The site considered here asks a binder to do two chemically different jobs side by side. Its strands expose isoleucine and aromatic side chains, while the surface around them is rich in lysine and arginine, so a binder must cover nonpolar patches without burying a charge that has no partner. The target is toxin YoeB from a Candidatus Uhrbacteria bacterium, possibly one domain of it. All structures and binding effects below are model predictions, and none is an experimental measurement.

The target sequence is: MPPEILRITEKKHIIPYLEARQLMQQYEKVKAQLLSGDTFRTSFKELNPQNSGIWSFRINKQFRAHSIFNGNTLRVYKIDNHQ

The starting binder, a 91-residue minibinder, is: QEEEEDRREFRRIAANLRRILRENPPESPAARGILHFLIMAAEDAANNPEDYLGFGEDDDDEELFDDPAARRAARELAELFRRIRRRQQRQ

Structure prediction before any mutation:
Amino acid sequence: MPPEILRITEKKHIIPYLEARQLMQQYEKVKAQLLSGDTFRTSFKELNPQNSGIWSFRINKQFRAHSIFNGNTLRVYKIDNHQ
Amino acid sequence: QEEEEDRREFRRIAANLRRILRENPPESPAARGILHFLIMAAEDAANNPEDYLGFGEDDDDEELFDDPAARRAARELAELFRRIRRRQQRQ
Repeated sequence: MPPEILRITEKKHIIPYLEARQLMQQYEKVKAQLLSGDTFRTSFKELNPQNSGIWSFRINKQFRAHSIFNGNTLRVYKIDNHQ
Repeated sequence: QEEEEDRREFRRIAANLRRILRENPPESPAARGILHFLIMAAEDAANNPEDYLGFGEDDDDEELFDDPAARRAARELAELFRRIRRRQQRQ
């Protein structure tokens, strides 16, 4: 069971990456959904292999965020271009 | 050339991080995940440094590692990103 998400933070390279690709509005919407507890619409799940510690959530059809918990803070480390 | 030197340095750091993951993997899932991301960042930044603007300005990743070699490698990577950013800002 994942920890409750109380805060979402980003490594400092993440916001420039999102801005360059015009993803900020969609990303902010998804963060709000995660903070409200919606793990279904965001496709929030731990990546394989089991117990990887890496959690994915969907920004849109093409992009996903990869993140890691530190306590109740979910920190985004990478934006993945899913094709 | 500066860009080729950066690529070589990124590759060296990535190889060191991969060795650390192989030989002394962190026990905590968070630390293992961060080590994986540092490896991916080093490897990807060799060819896409513009995707990592600001990466080296976070200093807290190394705090999660118990292994001094992992802490040093993470610090080296952050310093490399900071050096590249300073060159791009050009005074």

Substitutions are always in the binder, and target residues are identified as such. At the start, Ile34, Phe37 and Met40 of the binder's second helix rest on a strand surface formed by the target's Ile68, Tyr77 and Lys78. In the following loop, Asp51 lies against the target's Tyr17 and pairs with its Arg21, while Tyr52 and Phe55 meet its His13. Then comes an acidic cluster, Asp58 in the loop and Asp60 and Asp61 in the third helix, facing the target's Lys11 and Arg75. This design is the current lead until a variant outranks it.

In the computational screen, Asp51→Met is predicted to weaken binding. The loop residue gives up its contact with the target's Tyr17 and its salt bridge to Arg21, and settles against the target's Lys78. Methionine cannot pair with a charge, and the new packing apparently does not repay the loss.

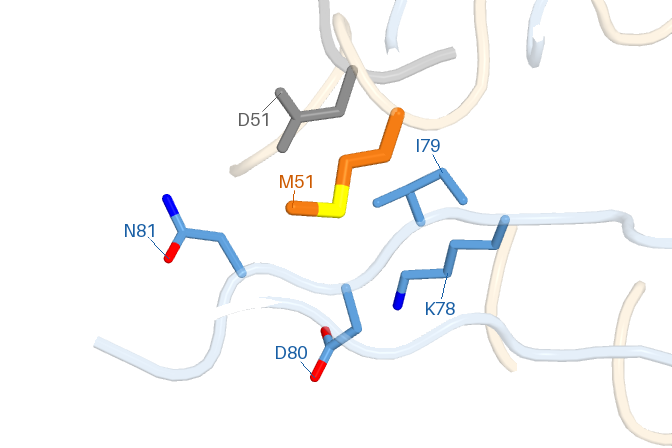
Asp51→Met near the target's Lys78 and Asp80, with the old binder laid onto the new pose; in close-ups the old side chain is gray, the new one orange and the target blue. Throughout, dashed lines are the polar contacts of just the one model drawn; the text goes by what most predictions agree on, which may be fewer bonds.

Where Tyr52→Trp is made, predicted affinity falls sharply. The loop tyrosine rests on the target's His13, but the tryptophan variant has no reliable bound position. The larger ring may not fit, though there are no new contacts to confirm this.

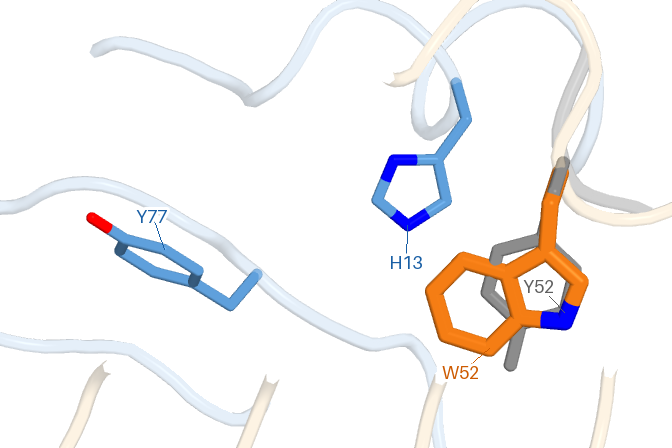
Tyr52→Trp near the target's His13 and Tyr77, with the variant laid onto the earlier pose.

The Asp51→Asn variant roughly matches the current lead in predicted binding, and the lead stays. Asparagine keeps the contact with the target's Tyr17 and replaces the salt bridge to Arg21 with a hydrogen bond. Set beside methionine, this suggests that a small polar group matters more here than the charge itself.

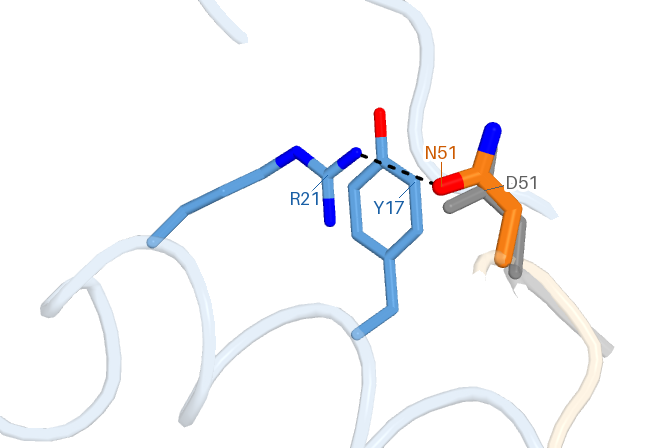
Asp51→Asn with the target's Tyr17 and Arg21.

For Ala74→Leu, predicted affinity is much lower than the current lead's. Ala74 sits in the fourth helix with no lasting target contact, yet the variant cannot be placed on the target with confidence. Interface contacts do not explain this; the extra bulk may disturb the binder's own fold.

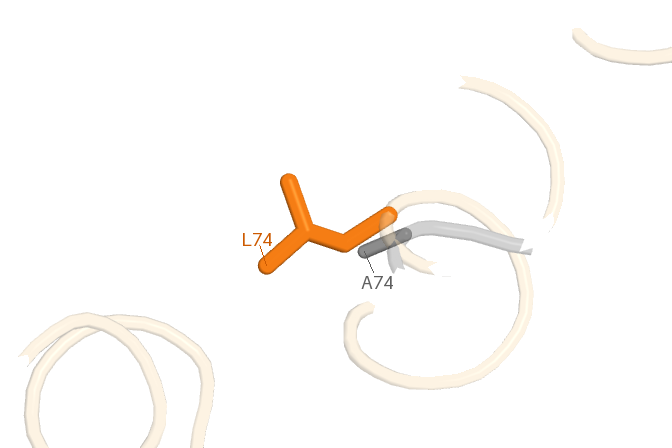
Ala74→Leu, with no target residue close enough to be drawn.

With Pro29→Phe, Ala30→Ser and Asp51→Asn, the binder's modelled hold loosens greatly. Positions 29 and 30, in the second helix, only graze the target in the lead. Now Phe29 meets the target's Pro3 and Phe69, Ser30 hydrogen-bonds to that phenylalanine's backbone, and Asn51 leaves the target's Tyr17 and Arg21 for Lys78. Since Asn51 is tolerated alone, the helix substitutions probably contribute, perhaps by shifting how the binder sits.

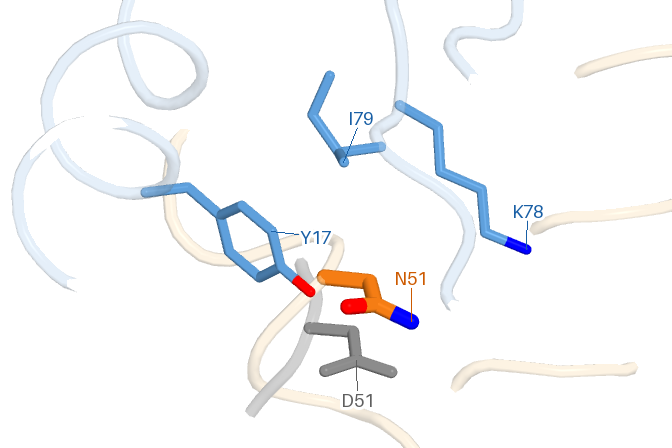
Asp51→Asn near the target's Tyr17, Lys78 and Ile79, with the old binder laid onto the new pose.

The screen predicts that Leu53→Gly, Asp58→Ile and Asp61→Gly together weaken binding severely. No dependable complex emerges. Leu53 only brushes the target, but both aspartates form salt bridges with its Lys11 and Arg75; Asp58 also hydrogen-bonds to the target's Lys12 backbone, and Asp61 to its Tyr77. Removing both carboxylates is a plausible cause, although the new glycines could also make the chain too flexible.

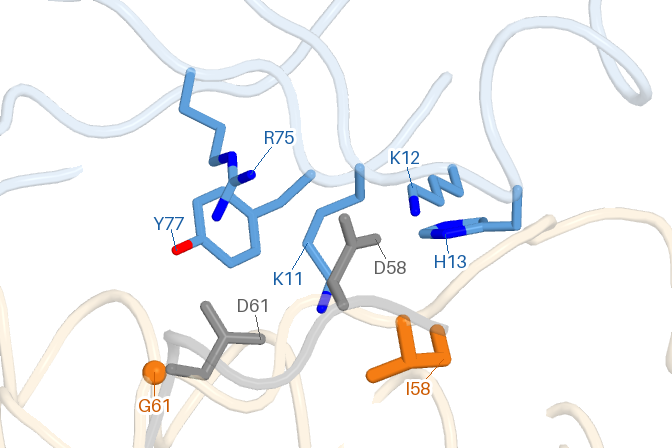
Asp58→Ile and Asp61→Gly near the target's Lys11, Lys12 and Arg75, with the variant laid onto the earlier pose.

Where Met40→Tyr is made, predicted affinity climbs, and this variant becomes the current lead. Both side chains reach from the second helix to the target's Lys78, but a flat ring may cover the lysine's hydrocarbon stem better than a flexible methionine does. The gain comes even though Asp61 loses its hydrogen bond to the target's Tyr77 in this model.

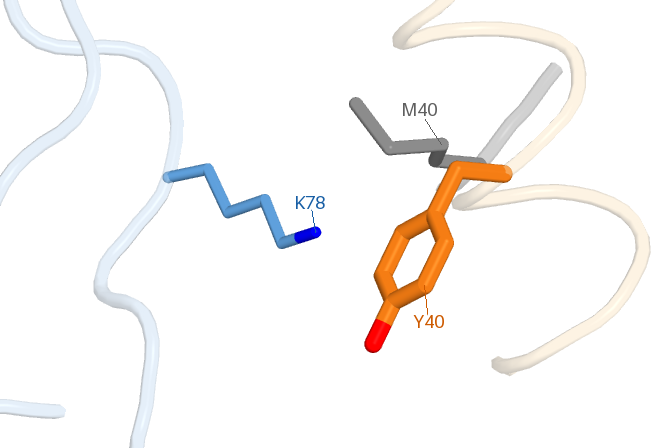
Met40→Tyr with the target's Lys78.

The variant combining Glu27→Arg, Ile34→Leu and His36→Asn far outperforms the current lead in the predictions, and all three substitutions are carried forward. Loop position 27 stays clear of the target, and Leu34 covers the target's Ile68 and Tyr77 as isoleucine does. Unlike histidine, Asn36 engages the target, hydrogen-bonding to the Ser52 backbone and resting on Ile54.

Other contacts move too. Ala30 reaches the target's Asn70, and Phe37 trades the target's His13 for its Ile54 and Ile68. Asp51 leaves the target's Arg21, and in this new lead pairs with its Lys78 and hydrogen-bonds to its Tyr17. The second helix seems better seated, but no single substitution can take the credit.

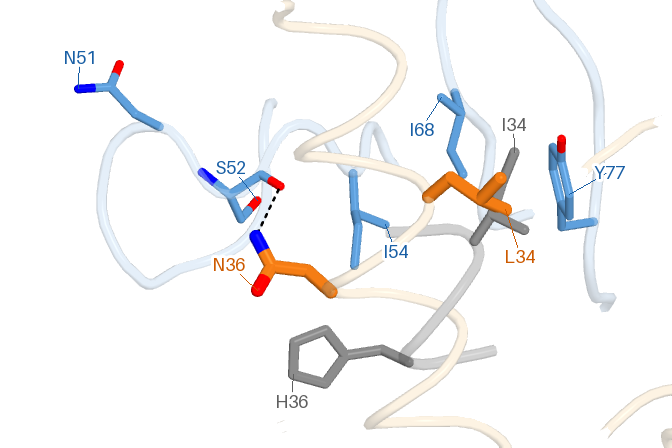
Ile34→Leu and His36→Asn with the target's Ser52, Ile54, Ile68 and Tyr77.

For Asp51→Val, Leu53→Thr and Asp58→Trp, expected affinity is far below the current lead's. The model finds no convincing placement. Leu53 has little contact to lose, whereas the two loop aspartates pair with the target's Lys78, Lys11 and Arg75. Nonpolar replacements would leave those charges with fewer partners, which is the likeliest explanation.

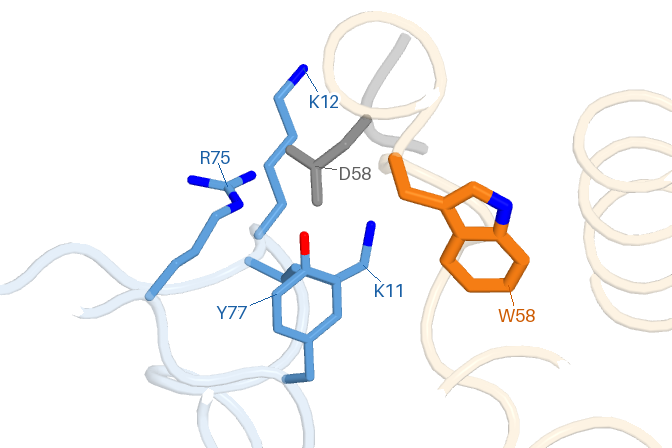
Asp58→Trp near the target's Lys11, Lys12 and Arg75, with the variant laid onto the earlier pose.

With Asp51→Trp alone, the predicted hold on the target loosens markedly. The ring spreads over the target's Tyr17 and its stretch from Lys78 to Asn81, but the hydrogen bond to Tyr17 and the salt bridge to Lys78 are gone. Glu57 gains a backbone hydrogen bond to the target's Lys12, while Tyr40 loses contact with its His66. As with methionine, packing seems a poor exchange for polar pairing at position 51.

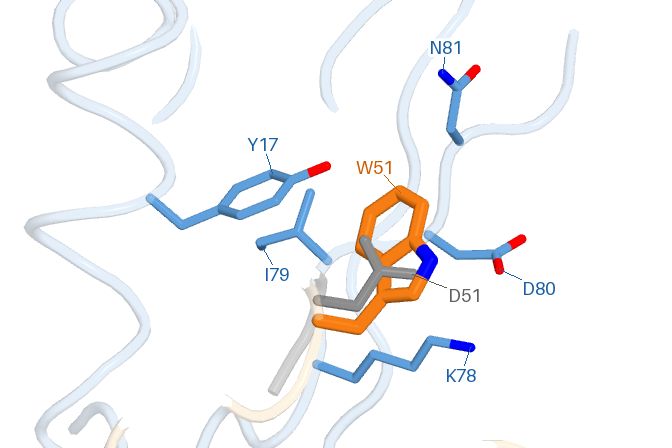
Asp51→Trp with the target's Tyr17, Lys78, Ile79, Asp80 and Asn81.

In the screen, Asn36→Met, Glu50→Phe and Asp61→Asn are predicted to weaken binding greatly. The variant has no trustworthy bound arrangement. Glu50, in the loop, only skims the target, but Met36 cannot supply asparagine's side-chain hydrogen bond to the target's Ser52 backbone, and neutral Asn61 cannot form salt bridges with its Lys11 and Arg75. Either loss could matter.

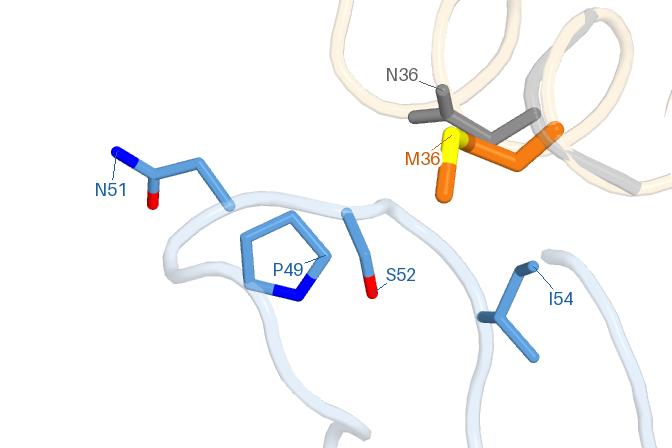
Asn36→Met near the target's Asn51, Ser52 and Ile54.

Where Arg32→Lys, Leu34→Met and Asn36→Met are made together, modelled affinity drops steeply. Each of these second-helix positions loses something. Lys32 lacks arginine's hydrogen bond to the target's Asn51 backbone, Met34 keeps the target's Tyr77 but not Ile68, and Met36 merely leans on its Ser52. Asp61 also parts from the target's Tyr77. The backbone hydrogen bonds may help position the helix, though their share is not isolated.

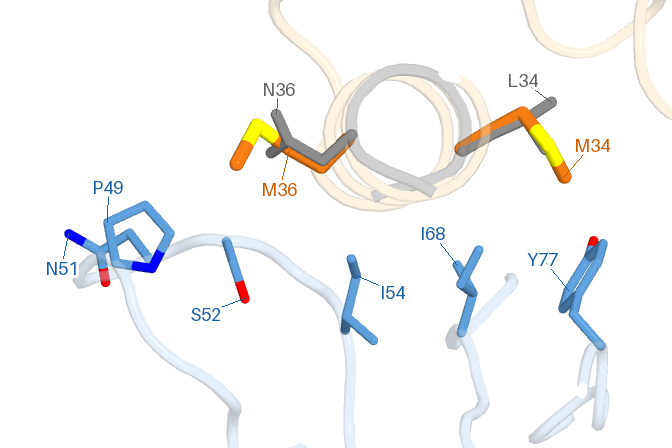
Asn36→Met and Leu34→Met with the target's Ser52, Ile54, Ile68 and Tyr77.

The loop variant Phe55→Ile, Gly56→Ala and Glu57→Gln outperforms the current lead in predicted binding and replaces it. Ile55 keeps the backbone hydrogen bond to the target's Lys11 and the contact with His13, though it no longer lies against Lys11. Ala56 makes no lasting contact, and Gln57 settles onto the target's Lys12, which glutamate only grazes. Elsewhere Asn36 adds packing on the target's Ser52, and Tyr40 loses a hydrogen bond to its Lys78. These modest shifts do not clearly explain the gain; replacing glycine may also steady the loop.

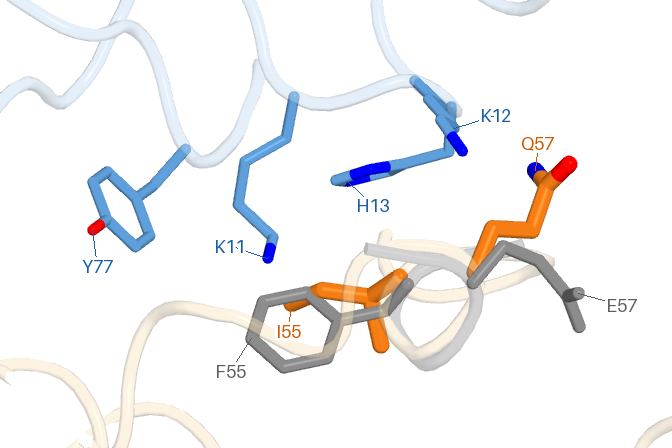
Phe55→Ile and Glu57→Gln with the target's Lys11, Lys12 and His13.

For Leu53→Arg, Ile55→Leu and Asp58→Glu, computed affinity is much lower than the current lead's. Arg53 remains at the fringe of the target's His13, and Leu55 still meets that histidine but loses the backbone hydrogen bond to Lys11. Glu58 keeps both salt bridges and the hydrogen bond to the target's Lys12, losing only its packing on Lys11. The contacts change little for so large a drop, so loop geometry or the added positive charge may be involved.

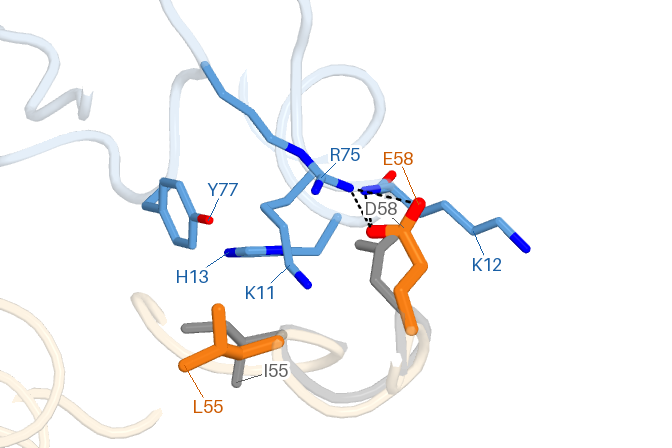
Asp58→Glu and Ile55→Leu with the target's Lys11, Lys12, His13 and Arg75.

With Tyr40→His, Gln57→Met and Asp58→Glu, the expected hold slackens considerably. His40 no longer rests on the target's His66 and Lys78, Met57 leaves its Lys12, and Glu58 pairs with its Arg75 but not Lys11. Gly54 and Ala56 gain backbone hydrogen bonds, but Phe37 loses the target's Ile68, Asp44 its salt bridge to Lys78, and Asp51 its hydrogen bond to Tyr17. The damage appears spread across helix and loop.

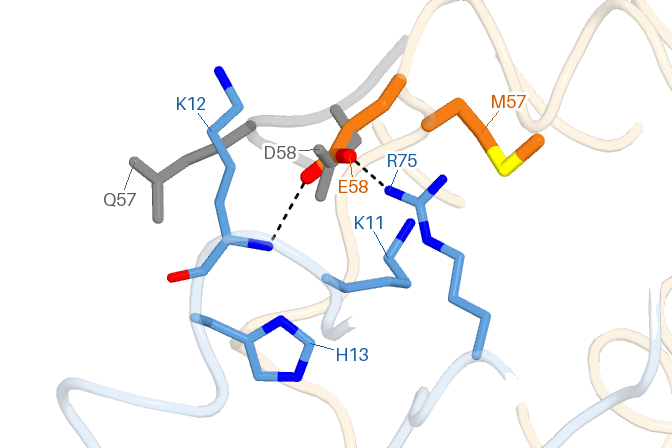
Asp58→Glu and Gln57→Met with the target's Lys11, Lys12 and Arg75.

The screen predicts that Asp51→Arg, Leu53→Phe and Ile55→Ser weaken binding drastically. No reliable pose is found. Arginine might ease the repulsion between Asp51 and the target's nearby Asp80, but it would face the target's Lys78 with a like charge. Serine also removes nonpolar bulk from beside the target's His13, and Phe53 enlarges a marginal contact, so the cause remains uncertain.

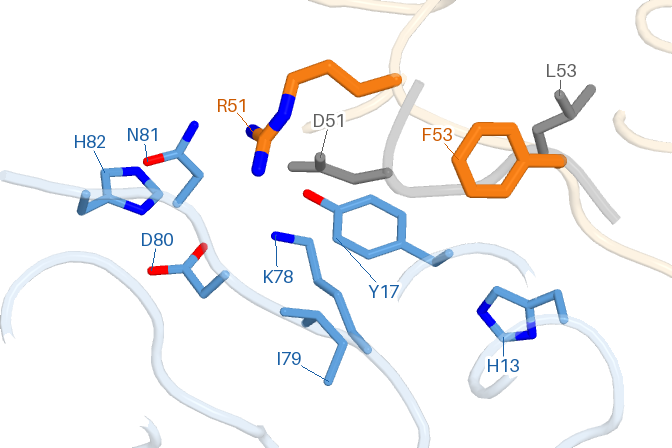
Asp51→Arg and Leu53→Phe near the target's His13, Tyr17, Lys78 and Asp80, with the variant laid onto the earlier pose.

Where Phe37→Val, Glu50→Arg and Ile55→Val are made, predicted affinity falls a long way. Val37 still touches the target's Ile54, Ile68 and Tyr77 but falls short of Lys78. Arg50 makes no lasting contact, and Val55 loses both the target's His13 and the backbone hydrogen bond to Lys11. Asp51 also lets go of the target's Tyr17 and Lys78. The smaller side chains probably underfill the interface, and the charge reversal may unsettle the neighbouring Asp51.

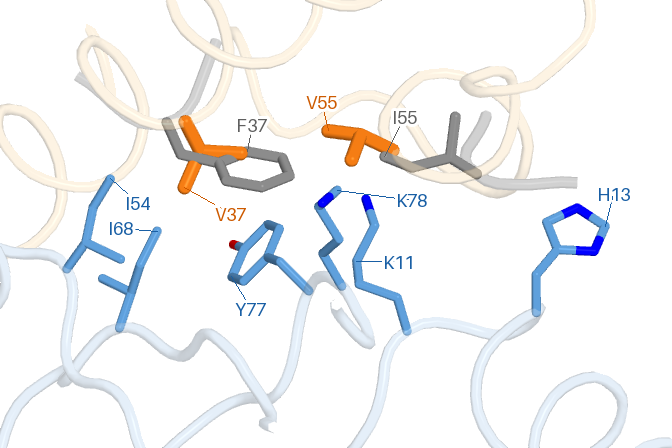
Phe37→Val and Ile55→Val with the target's His13, Ile54, Ile68, Tyr77 and Lys78.

The best design overall carries Glu27→Arg, Ile34→Leu, His36→Asn, Met40→Tyr, Phe55→Ile, Gly56→Ala and Glu57→Gln. It is predicted to bind far better than the starting design, with a confidently modelled interface.

Its sequence is: QEEEEDRREFRRIAANLRRILRENPPRSPAARGLLNFLIYAAEDAANNPEDYLGIAQDDDDEELFDDPAARRAARELAELFRRIRRRQQRQ

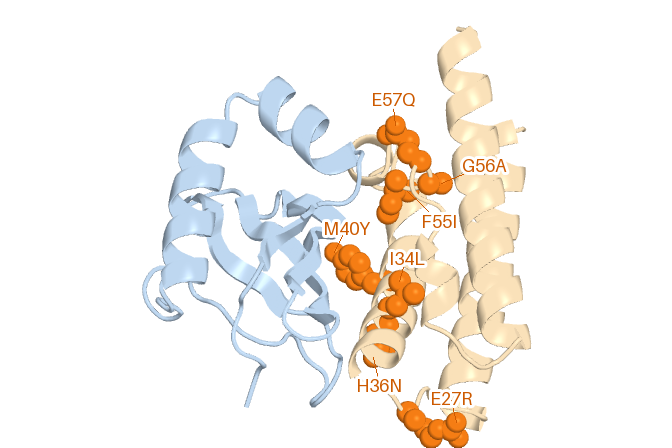
The final complex, with the target pale blue, the binder pale orange and side chains that differ from the start as orange spheres.

Against this target, the predictions favor a helix that covers the strands with substantial side chains: leucine at 34 and phenylalanine at 37 over the target's Ile68 and Tyr77, and tyrosine at 40 over its His66 and Lys78. Of the improvements, only Tyr40 is established by a single substitution. Along the helix edge, the favored design uses Arg32 and Asn36 to hydrogen-bond to the backbone of the target's Asn51 and Ser52.

The predictions also favor carboxylates opposite the basic residues: Asp44 and Asp51 for the target's Lys78, Asp58 and Asp61 for its Lys11 and Arg75, and Asp60 for Arg75. Position 51 suits a small polar side chain, with asparagine tolerated in the starting design. Between these acids, Ile55 and Gln57 fit the target's stretch from Lys11 to His13.

The models argue against methionine or tryptophan at 51, tryptophan at 52, and leucine at 74, even though that position lies away from the interface. More tentatively, because the changes come in groups, they disfavor replacing Asp58 (even with glutamate), Asp61 or Asn36, shrinking positions 37, 40 or 55, and adding arginine to the loop at 50, 51 or 53.